Designing a minibinder against the ATP synthase epsilon chain

The target is the ATP synthase epsilon chain from Rhodobacterales.

Target sequence: MADMMQFDLVSPERKLASGQVRAVQIPGADGDLTAMPEHAATITTLRPGVLTSEGPEGETRFVVTGGFAEITPQGTSVLAERAFPADAEGRAALDVILQEMRSKAANNSGPDKDALDKAADDLERAIASIS

Starting binder: NKKKNKKKKKLIKEIIKILKEMKKAVSDHKDVKHFTEQALEAAELLLKGEAKKEIGEIYFRVLKTLVKQKIKDKKERKEVLKMIKEAVKILKKI

Predicted complex (target, then binder):
């Protein structure tokens, strides 16, 4: 039974993480899940939230705004719309994104506004978790 | 490096064209369409020199898996996978 798996976190412009991990906690749109070695293959969509990798040197946290996660027995690839380390620079960038989401929601109505408001609430909660 | 950079940009524009055609072809498959839009964004950033080839490789690998999973019609699936294969061949030249 494998102890570790490959983890990649990418956004369209860069790769934020690449390495061996024991687990990845993923904010799935249909519910949070933990990817581990030998996990059955699946693809899930992401909601705004905290993505946590658990490697040999401890836990590393990121905030993602959406995207997809591909989970396979050999590893997990998270393809985020936007992603940042959960630190001070990440918080600053995420605050700008949150304002953009709130502004977009304010310019919409009905189900589209509801979806944008929910995503913004999730992102705000994730940002609040950054120490 | 101007001549090499110009060839590289031409190849990336070919990939972008394929992704735009693919986006239209998969319009009835919401998740595939959405992921194709993300891949297209990555390709546009690659064209601007603001992203790396390796990101595109990951996007196409995952896109292939998603197409196999989500597109049930055999003929449609084969056509879309052919587009992905063509784009990957071009990406390898970069």
């Amino acid at each position: 039974m494998a102890d570790m798996m490959q983890f990649d976190l990418v956004s369209p412009e860069r790769k934020l993480a690449s390495g061996q991990v024991r687990a990845v906690q993923i904010p799935g749109a249909d519910g949070d899940l933990t990817a581990m070695p030998e996990h059955a293959a699946t693809i899930t969509t992401l909601r705004p939230g905290v993505l946590t990798s658990e490697g040999p040197e401890g836990e590393t946290r990121f905030v993602v705004t959406g995207g997809f996660a591909e989970i396979t027995p050999q590893g997990t690839s998270v393809l985020a719309e936007r992603a940042f380390p959960a630190d001070a620079e990440g918080r600053a960038a995420l605050d700008v994104i949150l304002q953009e989401m709130r502004s977009k929601a304010a310019n919409n109505s009905g189900p589209d506004k509801d979806a944008l408001d929910k995503a913004a609430d999730d992102l705000e909660r994730a940002i609040a978790s950054i120490s | 490096n101007k001549k090499k950079n110009k060839k590289k940009k031409k190849l990336i524009k070919e990939i972008i064209k394929i992704l735009k055609e693919m986006k239209k072809a998969v319009s009835d498959h919401k998740d595939v369409k959405h992921f194709t839009e993300q891949a297209l964004e990555a390709a546009e950033l690659l064209l601007k020199g603001e992203a790396k080839k390796e990101i595109g490789e990951i996007y196409f690998r995952v896109l292939k898996t998603l197409v196999k999973q989500k597109i049930k019609d055999k003929k449609e699936r084969k056509e879309v996978l052919k587009m992905i294969k063509e784009a990957v061949k071009i990406l390898k030249k970069i």

Every structure and every verdict on binding here comes from a computed prediction, and none from a measurement.

Does mutating the binder with F35Q+V62R+T65I favour binding or disfavour it? The prediction strongly disfavours it, so the starting design remains the current lead. There, F35 lies against the target's F68 and L79, V62 against its E70 and L79, and T65 touches its I43 while hydrogen bonding to its E70. The mutant cannot be placed reliably. Arginine may be too bulky and polar for the valine's spot, but the blame cannot be assigned to one mutation.

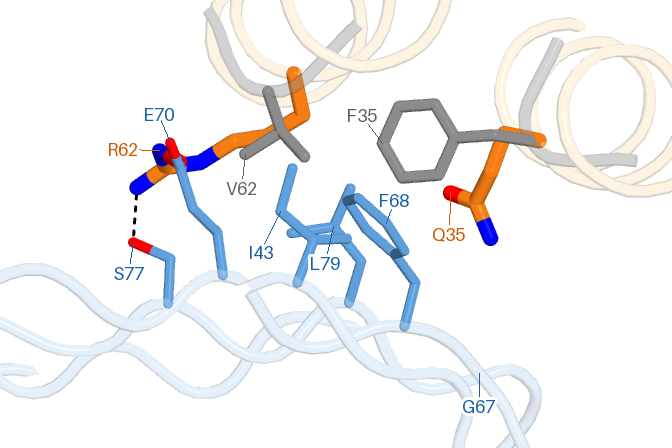
V62R and F35Q near the target's F68, E70 and L79, with old side chains in gray, new ones in orange and target residues in blue. Here and below, any dashes link polar atoms that lie close in one sampled model; the text goes by what most predictions agree on, which may be fewer bonds.

Can we order E41I+E50F+Q69R without worrying about losing binding? No, predicted binding falls steeply. In the current lead, E41 rests on the target's P12, E50 grazes its E13, and Q69 grazes its T42 and I43. No dependable arrangement emerges for the mutant, and these modest contacts do not explain so large a loss.

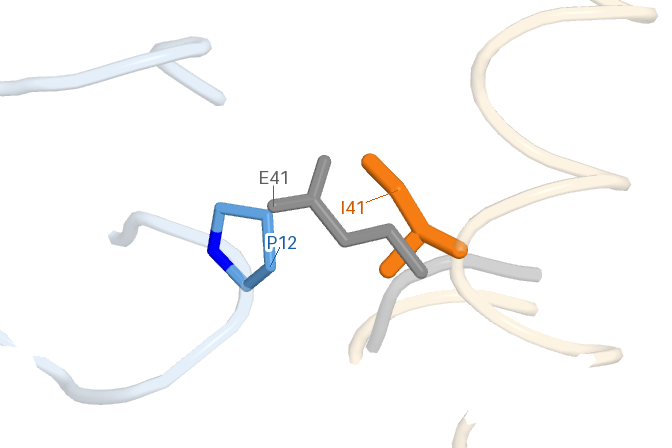
E41I beside the target's P12, with the mutant overlaid on the earlier pose.

Judge the E41F mutant: does binding drop? No, it is predicted to hold about steady, and the mutation is not kept. Phenylalanine meets the target's P12 as glutamate does, although the binder's I58 loses touch with the target's V10. Position 41 apparently does not need its charge.

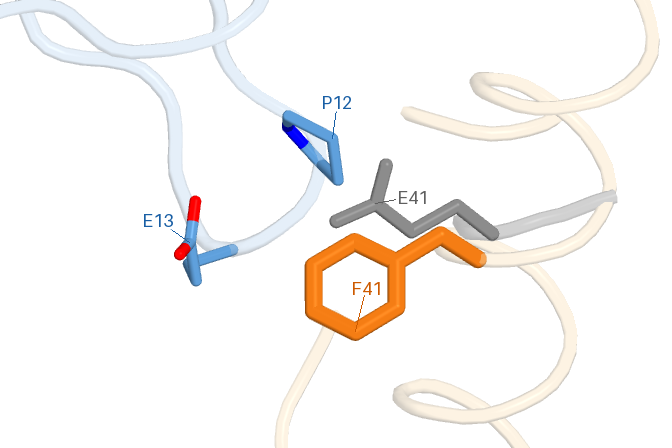
E41F with the target's P12 and E13.

How does A42T+L45E+A51V bind compared with the current lead? More weakly, by prediction. Valine 51 preserves the contact with the target's E13, but threonine 42 only brushes its P12, and glutamate 45 only brushes its P12 and E13, where the old residues sit snugly. Looser packing and an acid placed near another acid are both plausible causes.

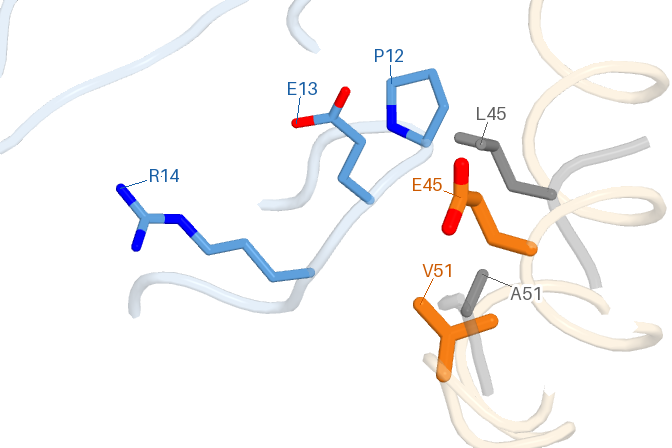
L45E and A51V with the target's P12, E13 and R14.

Does L45M help binding or hinder it? Neither, the prediction suggests, so leucine stays. Methionine covers the target's P12 and E13 just as leucine does, and exchanging one sizeable hydrophobic side chain for another seems to matter little to this target loop.

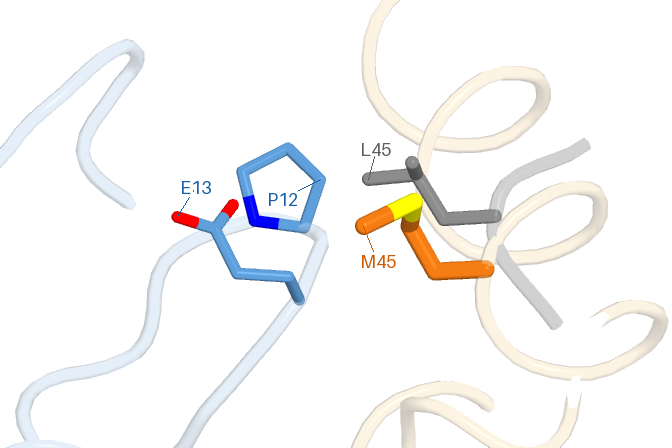
L45M beside the target's P12 and E13.

Could we make V62L without risking binding? No, binding is expected to drop. Leucine still meets the target's E70 and L79, but the binder's H34 comes away from the target's F68, and the binder's I58 from the target's L79. The extra carbon may prop the two surfaces apart, costing contacts elsewhere.

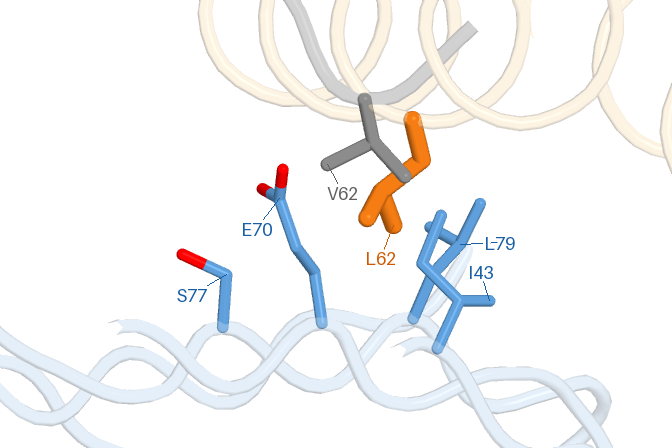
V62L among the target's I43, E70, S77 and L79.

Consider I55R: does binding fall? Yes, the predicted fall is large. Isoleucine lies along the target's R14. Arginine keeps that contact and adds hydrogen bonds to the target backbone at P12 and E13, but the binder's Y59 loses its hold on that proline. The new bonds probably cannot repay the lost packing and the cost of bringing two positive charges together.

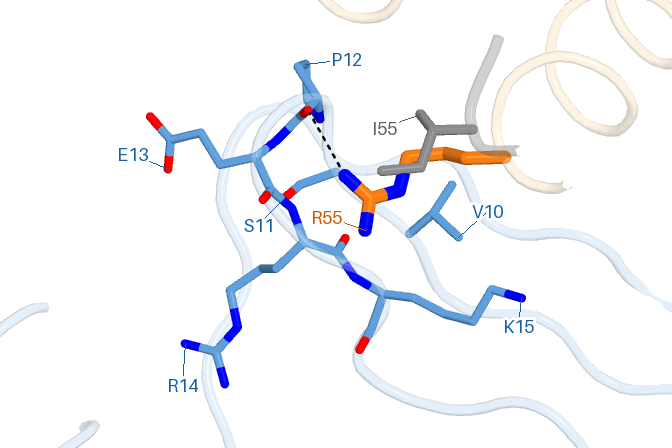
I55R with the target's stretch from V10 to K15.

How does R61Y compare with the current lead? It is predicted to bind far more weakly. The binder's R61 forms a salt bridge with the target's E70 and a hydrogen bond to its S77, whereas the mutant finds no convincing position. Tyrosine has no positive charge, so the likely lesson is that this ion pair helps anchor the binder.

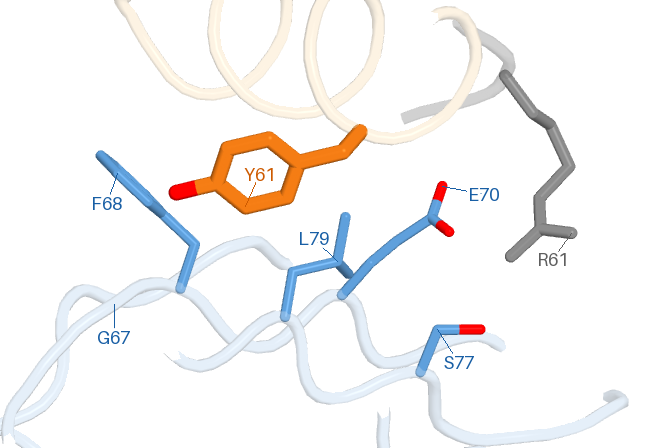
R61Y overlaid on the earlier pose, near the target's E70, S77 and L79.

Does Q38M favour binding or disfavour it? It favours predicted binding, and this mutant becomes the current lead. Glutamine hydrogen bonds to the backbone of the target's L79 and touches its E81. Methionine gives up that bond but settles across the target's G67, F68, L79, A80 and E81. A flexible, nonpolar side chain seems to suit this largely hydrophobic patch better than an amide does.

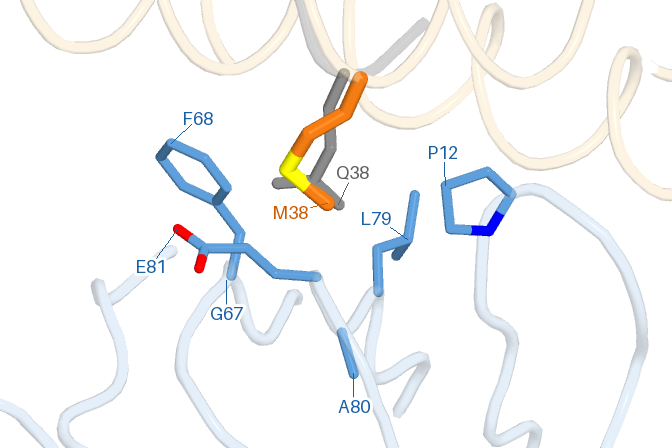
Q38M with the target's G67, F68, L79, A80 and E81.

Can we order E41A and count on keeping our binding? No, the modelled binding weakens. In the current lead, E41 touches the target's P12 and lies near its like-charged E13. Alanine removes that repulsion and still touches the proline, so the contacts do not explain the loss. Since phenylalanine is tolerated earlier, side-chain size may count here.

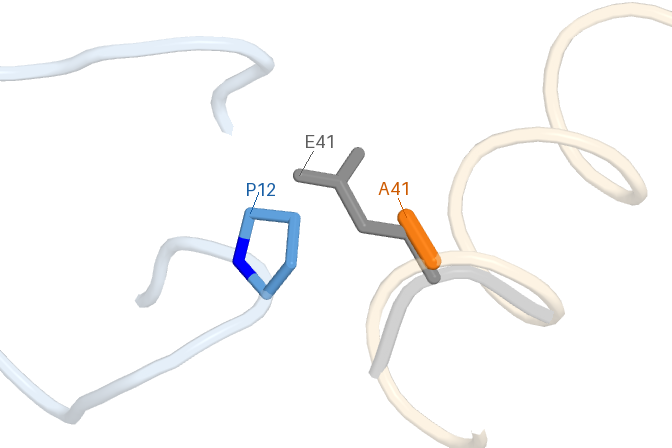
E41A next to the target's P12.

Judge E41V+E50Q+I55A: does binding drop? Yes, sharply, according to the prediction, and the mutant has no trustworthy placement. The replaced residues meet the target's P12, E13 and R14 respectively, E50 only faintly. Shortening binder positions 41 and 55 together could strip support from that stretch of the target, though no single mutation is isolated.

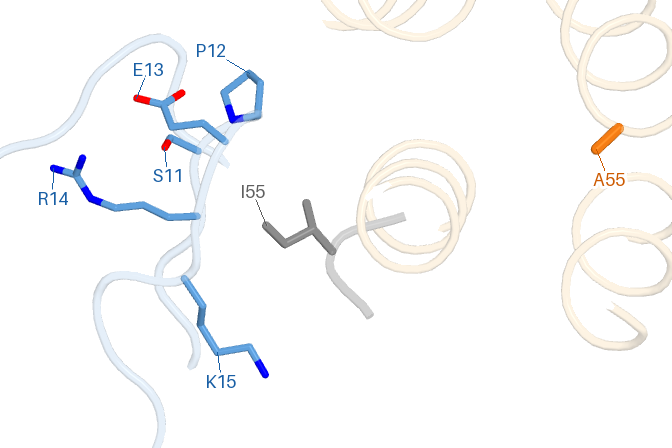
I55A overlaid on the earlier pose, beside the target's S11 to K15.

How does Y59K bind relative to the current lead? Much more weakly, as computed. Tyrosine spans the target's S11, P12 and L79, while lysine retains only L79. A slender, charged side chain is presumably a poor substitute for a broad ring lying against proline and leucine.

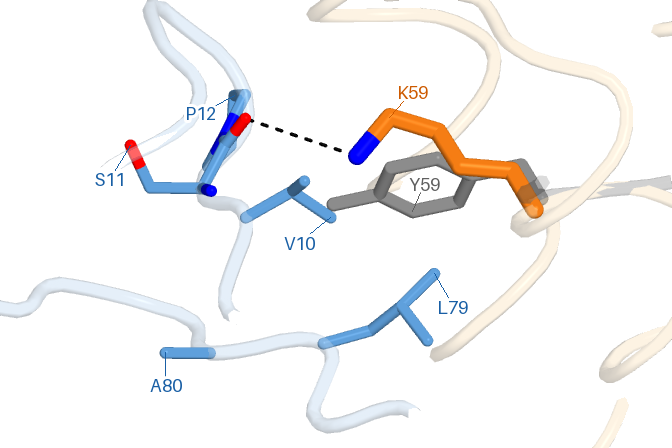
Y59K with the target's S11, P12 and L79.

Does T65A work for binding or against it? For it, in the prediction, so T65A joins Q38M in the current lead. Threonine's hydrogen bond to the target's E70 disappears, and alanine only skims the target's I43 and E70. Elsewhere, however, the binder's Q69 gains a hydrogen bond to the target backbone at I43, and the binder's E41 is no longer close to the target's E13. The smaller residue may let its helix settle more comfortably.

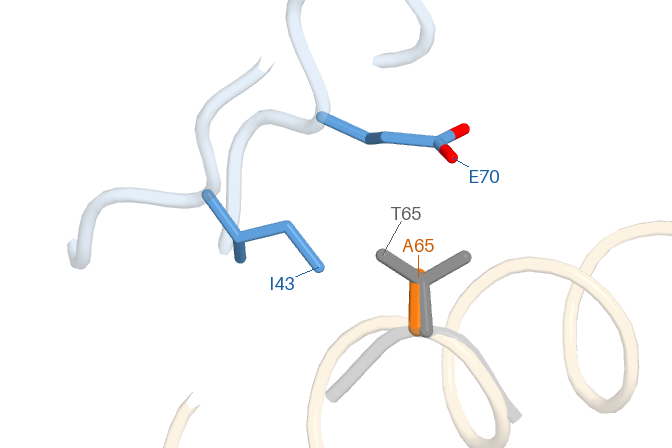
T65A near the target's I43 and E70.

Is Q69A safe to order if we want to preserve binding? No, expect a large drop. The binder's Q69 now leans on the target's I43 and bonds to its backbone. Alanine can offer no such side-chain bond, and the mutant's position becomes uncertain. This supports the idea that the glutamine secures this end of the interface.

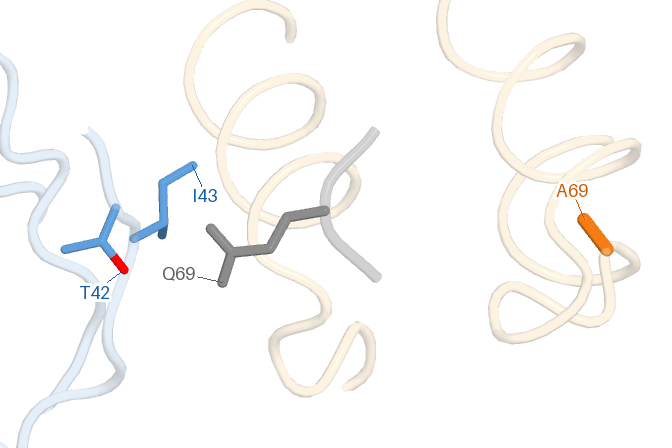
Q69A overlaid on the earlier pose, by the target's T42 and I43.

Take F35V+I55V+Y59F: does binding decline? No, it is predicted to stay about level, and the current lead is unchanged. Valine 35 keeps the target's F68 but loses its L79. Valine 55 reaches the target's P12 and K15 as well as R14, and phenylalanine 59 adds the target's V10 to the tyrosine's contacts. Elsewhere, the target's D8 gains a salt bridge with the binder's R61 and packing from its I58, while the binder's M38 leaves the target's G67 and F68, and the binder's A51 leaves the target's E13. The binder's E41 also nears that glutamate again. Gains and losses may simply cancel.

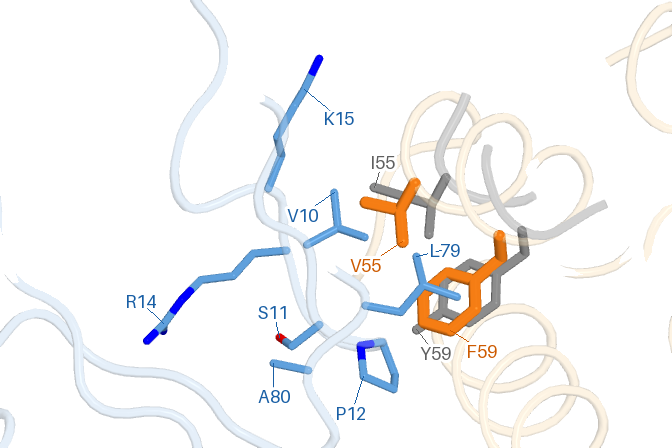
Y59F and I55V with the target's V10, P12, R14, K15 and L79.

How does Y59I fare against the current lead? Its predicted binding is weaker. Like lysine, isoleucine keeps the target's L79 but misses its S11 and P12. Neighbouring contacts shuffle too, with the binder's I55 picking up the target's P12 and the binder's I58 trading the target's L79 for D8. Hydrophobicity alone seems insufficient at position 59: of the residues tried, only the aromatic ones span both patches.

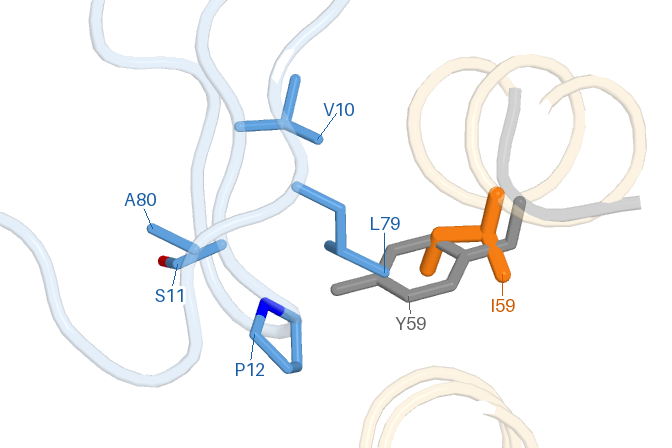
Y59I with the target's V10, S11, P12 and L79.

Does F35L+A42T+L45H favour binding or disfavour it? The prediction favours it, and all three mutations enter the current lead. Leucine 35 keeps the target's F68 while releasing its L79. Threonine 42 retains contact with the target's P12 and adds a hydrogen bond to its backbone, and histidine 45 covers the target's P12 and E13 as leucine does. The binder's E54 also gains a salt bridge to the target's K15, and the binder's Y59 reaches the target's V10, although the binder's E41 again approaches the target's E13. The new polar links may explain the gain, but no mutation earns the credit alone. Recall that A42T also appears, with L45E and A51V, in a mutant predicted to bind worse.

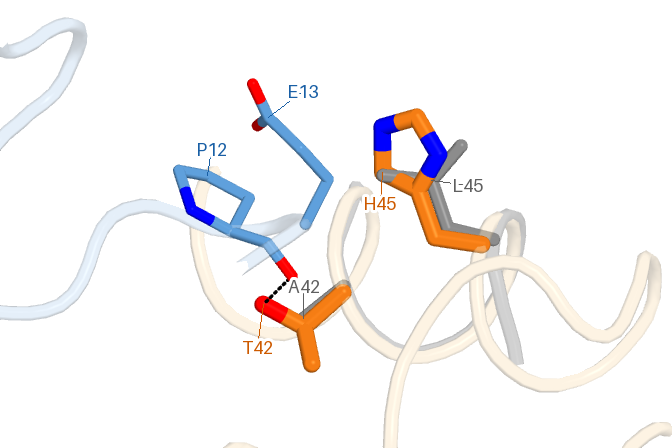
L45H and A42T beside the target's P12 and E13.

Can we order V62I without fear of losing binding? No, computed binding drops heavily, so valine stays. V62 nestles against the target's E70 and L79, but isoleucine makes no consistent target contact. The salt bridge from the binder's E54 to the target's K15 goes too, as do the contacts of the binder's M38 and A51 with the target's G67 and E13 respectively. As with leucine, one more carbon appears to be more than this site accommodates.

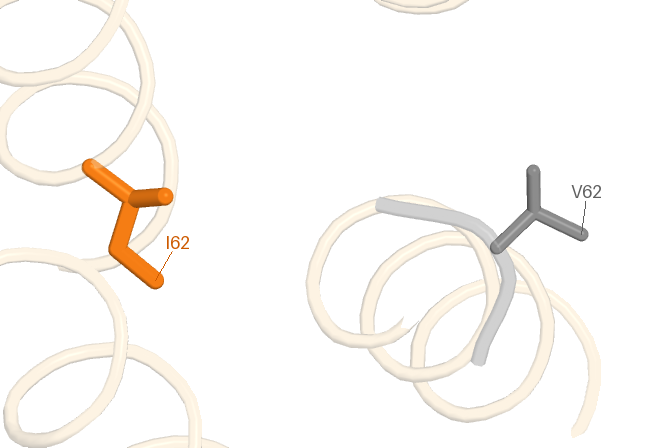
V62I, with the old binder overlaid on the new pose.

The best design overall therefore carries F35L+Q38M+A42T+L45H+T65A. It is predicted to bind far better than the starting design, with a confidently modelled interface.

Final binder: NKKKNKKKKKLIKEIIKILKEMKKAVSDHKDVKHLTEMALETAEHLLKGEAKKEIGEIYFRVLKALVKQKIKDKKERKEVLKMIKEAVKILKKI

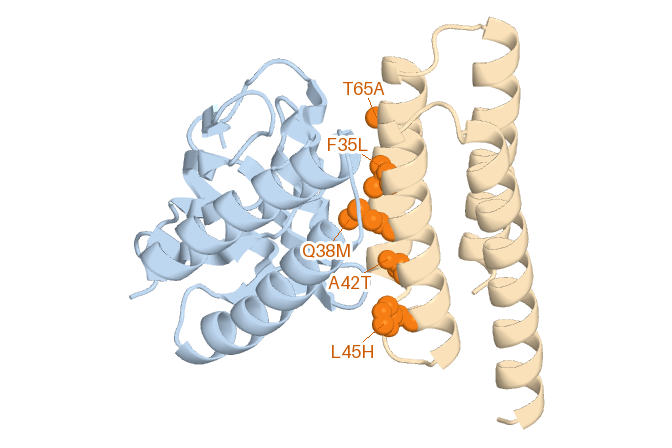
The whole final complex, with the target in pale blue, the binder in pale orange and the side chains that differ from the start as orange spheres.

So what does this target want from a binder? The predictions favour two helices presenting well-fitted nonpolar side chains to its P12, F68 and L79. On the binder, that means methionine at 38, an aromatic ring at 59, valine at 62 and a branched hydrophobic residue at 55. They also favour polar anchors around that centre: R61 for the target's E70 and S77, and Q69 for its I43 backbone, with a small alanine nearby at 65. The binder's L35, T42 and H45 are supported as a set.

The predictions argue against enlarging binder position 62, removing the ring at 59, putting arginine at 55, trimming 41 to alanine, or giving up the anchors at 61 and 69. They also suggest judging each hydrogen bond by what happens around it, since adding one can come with lost packing, and surrendering one can allow a better fit.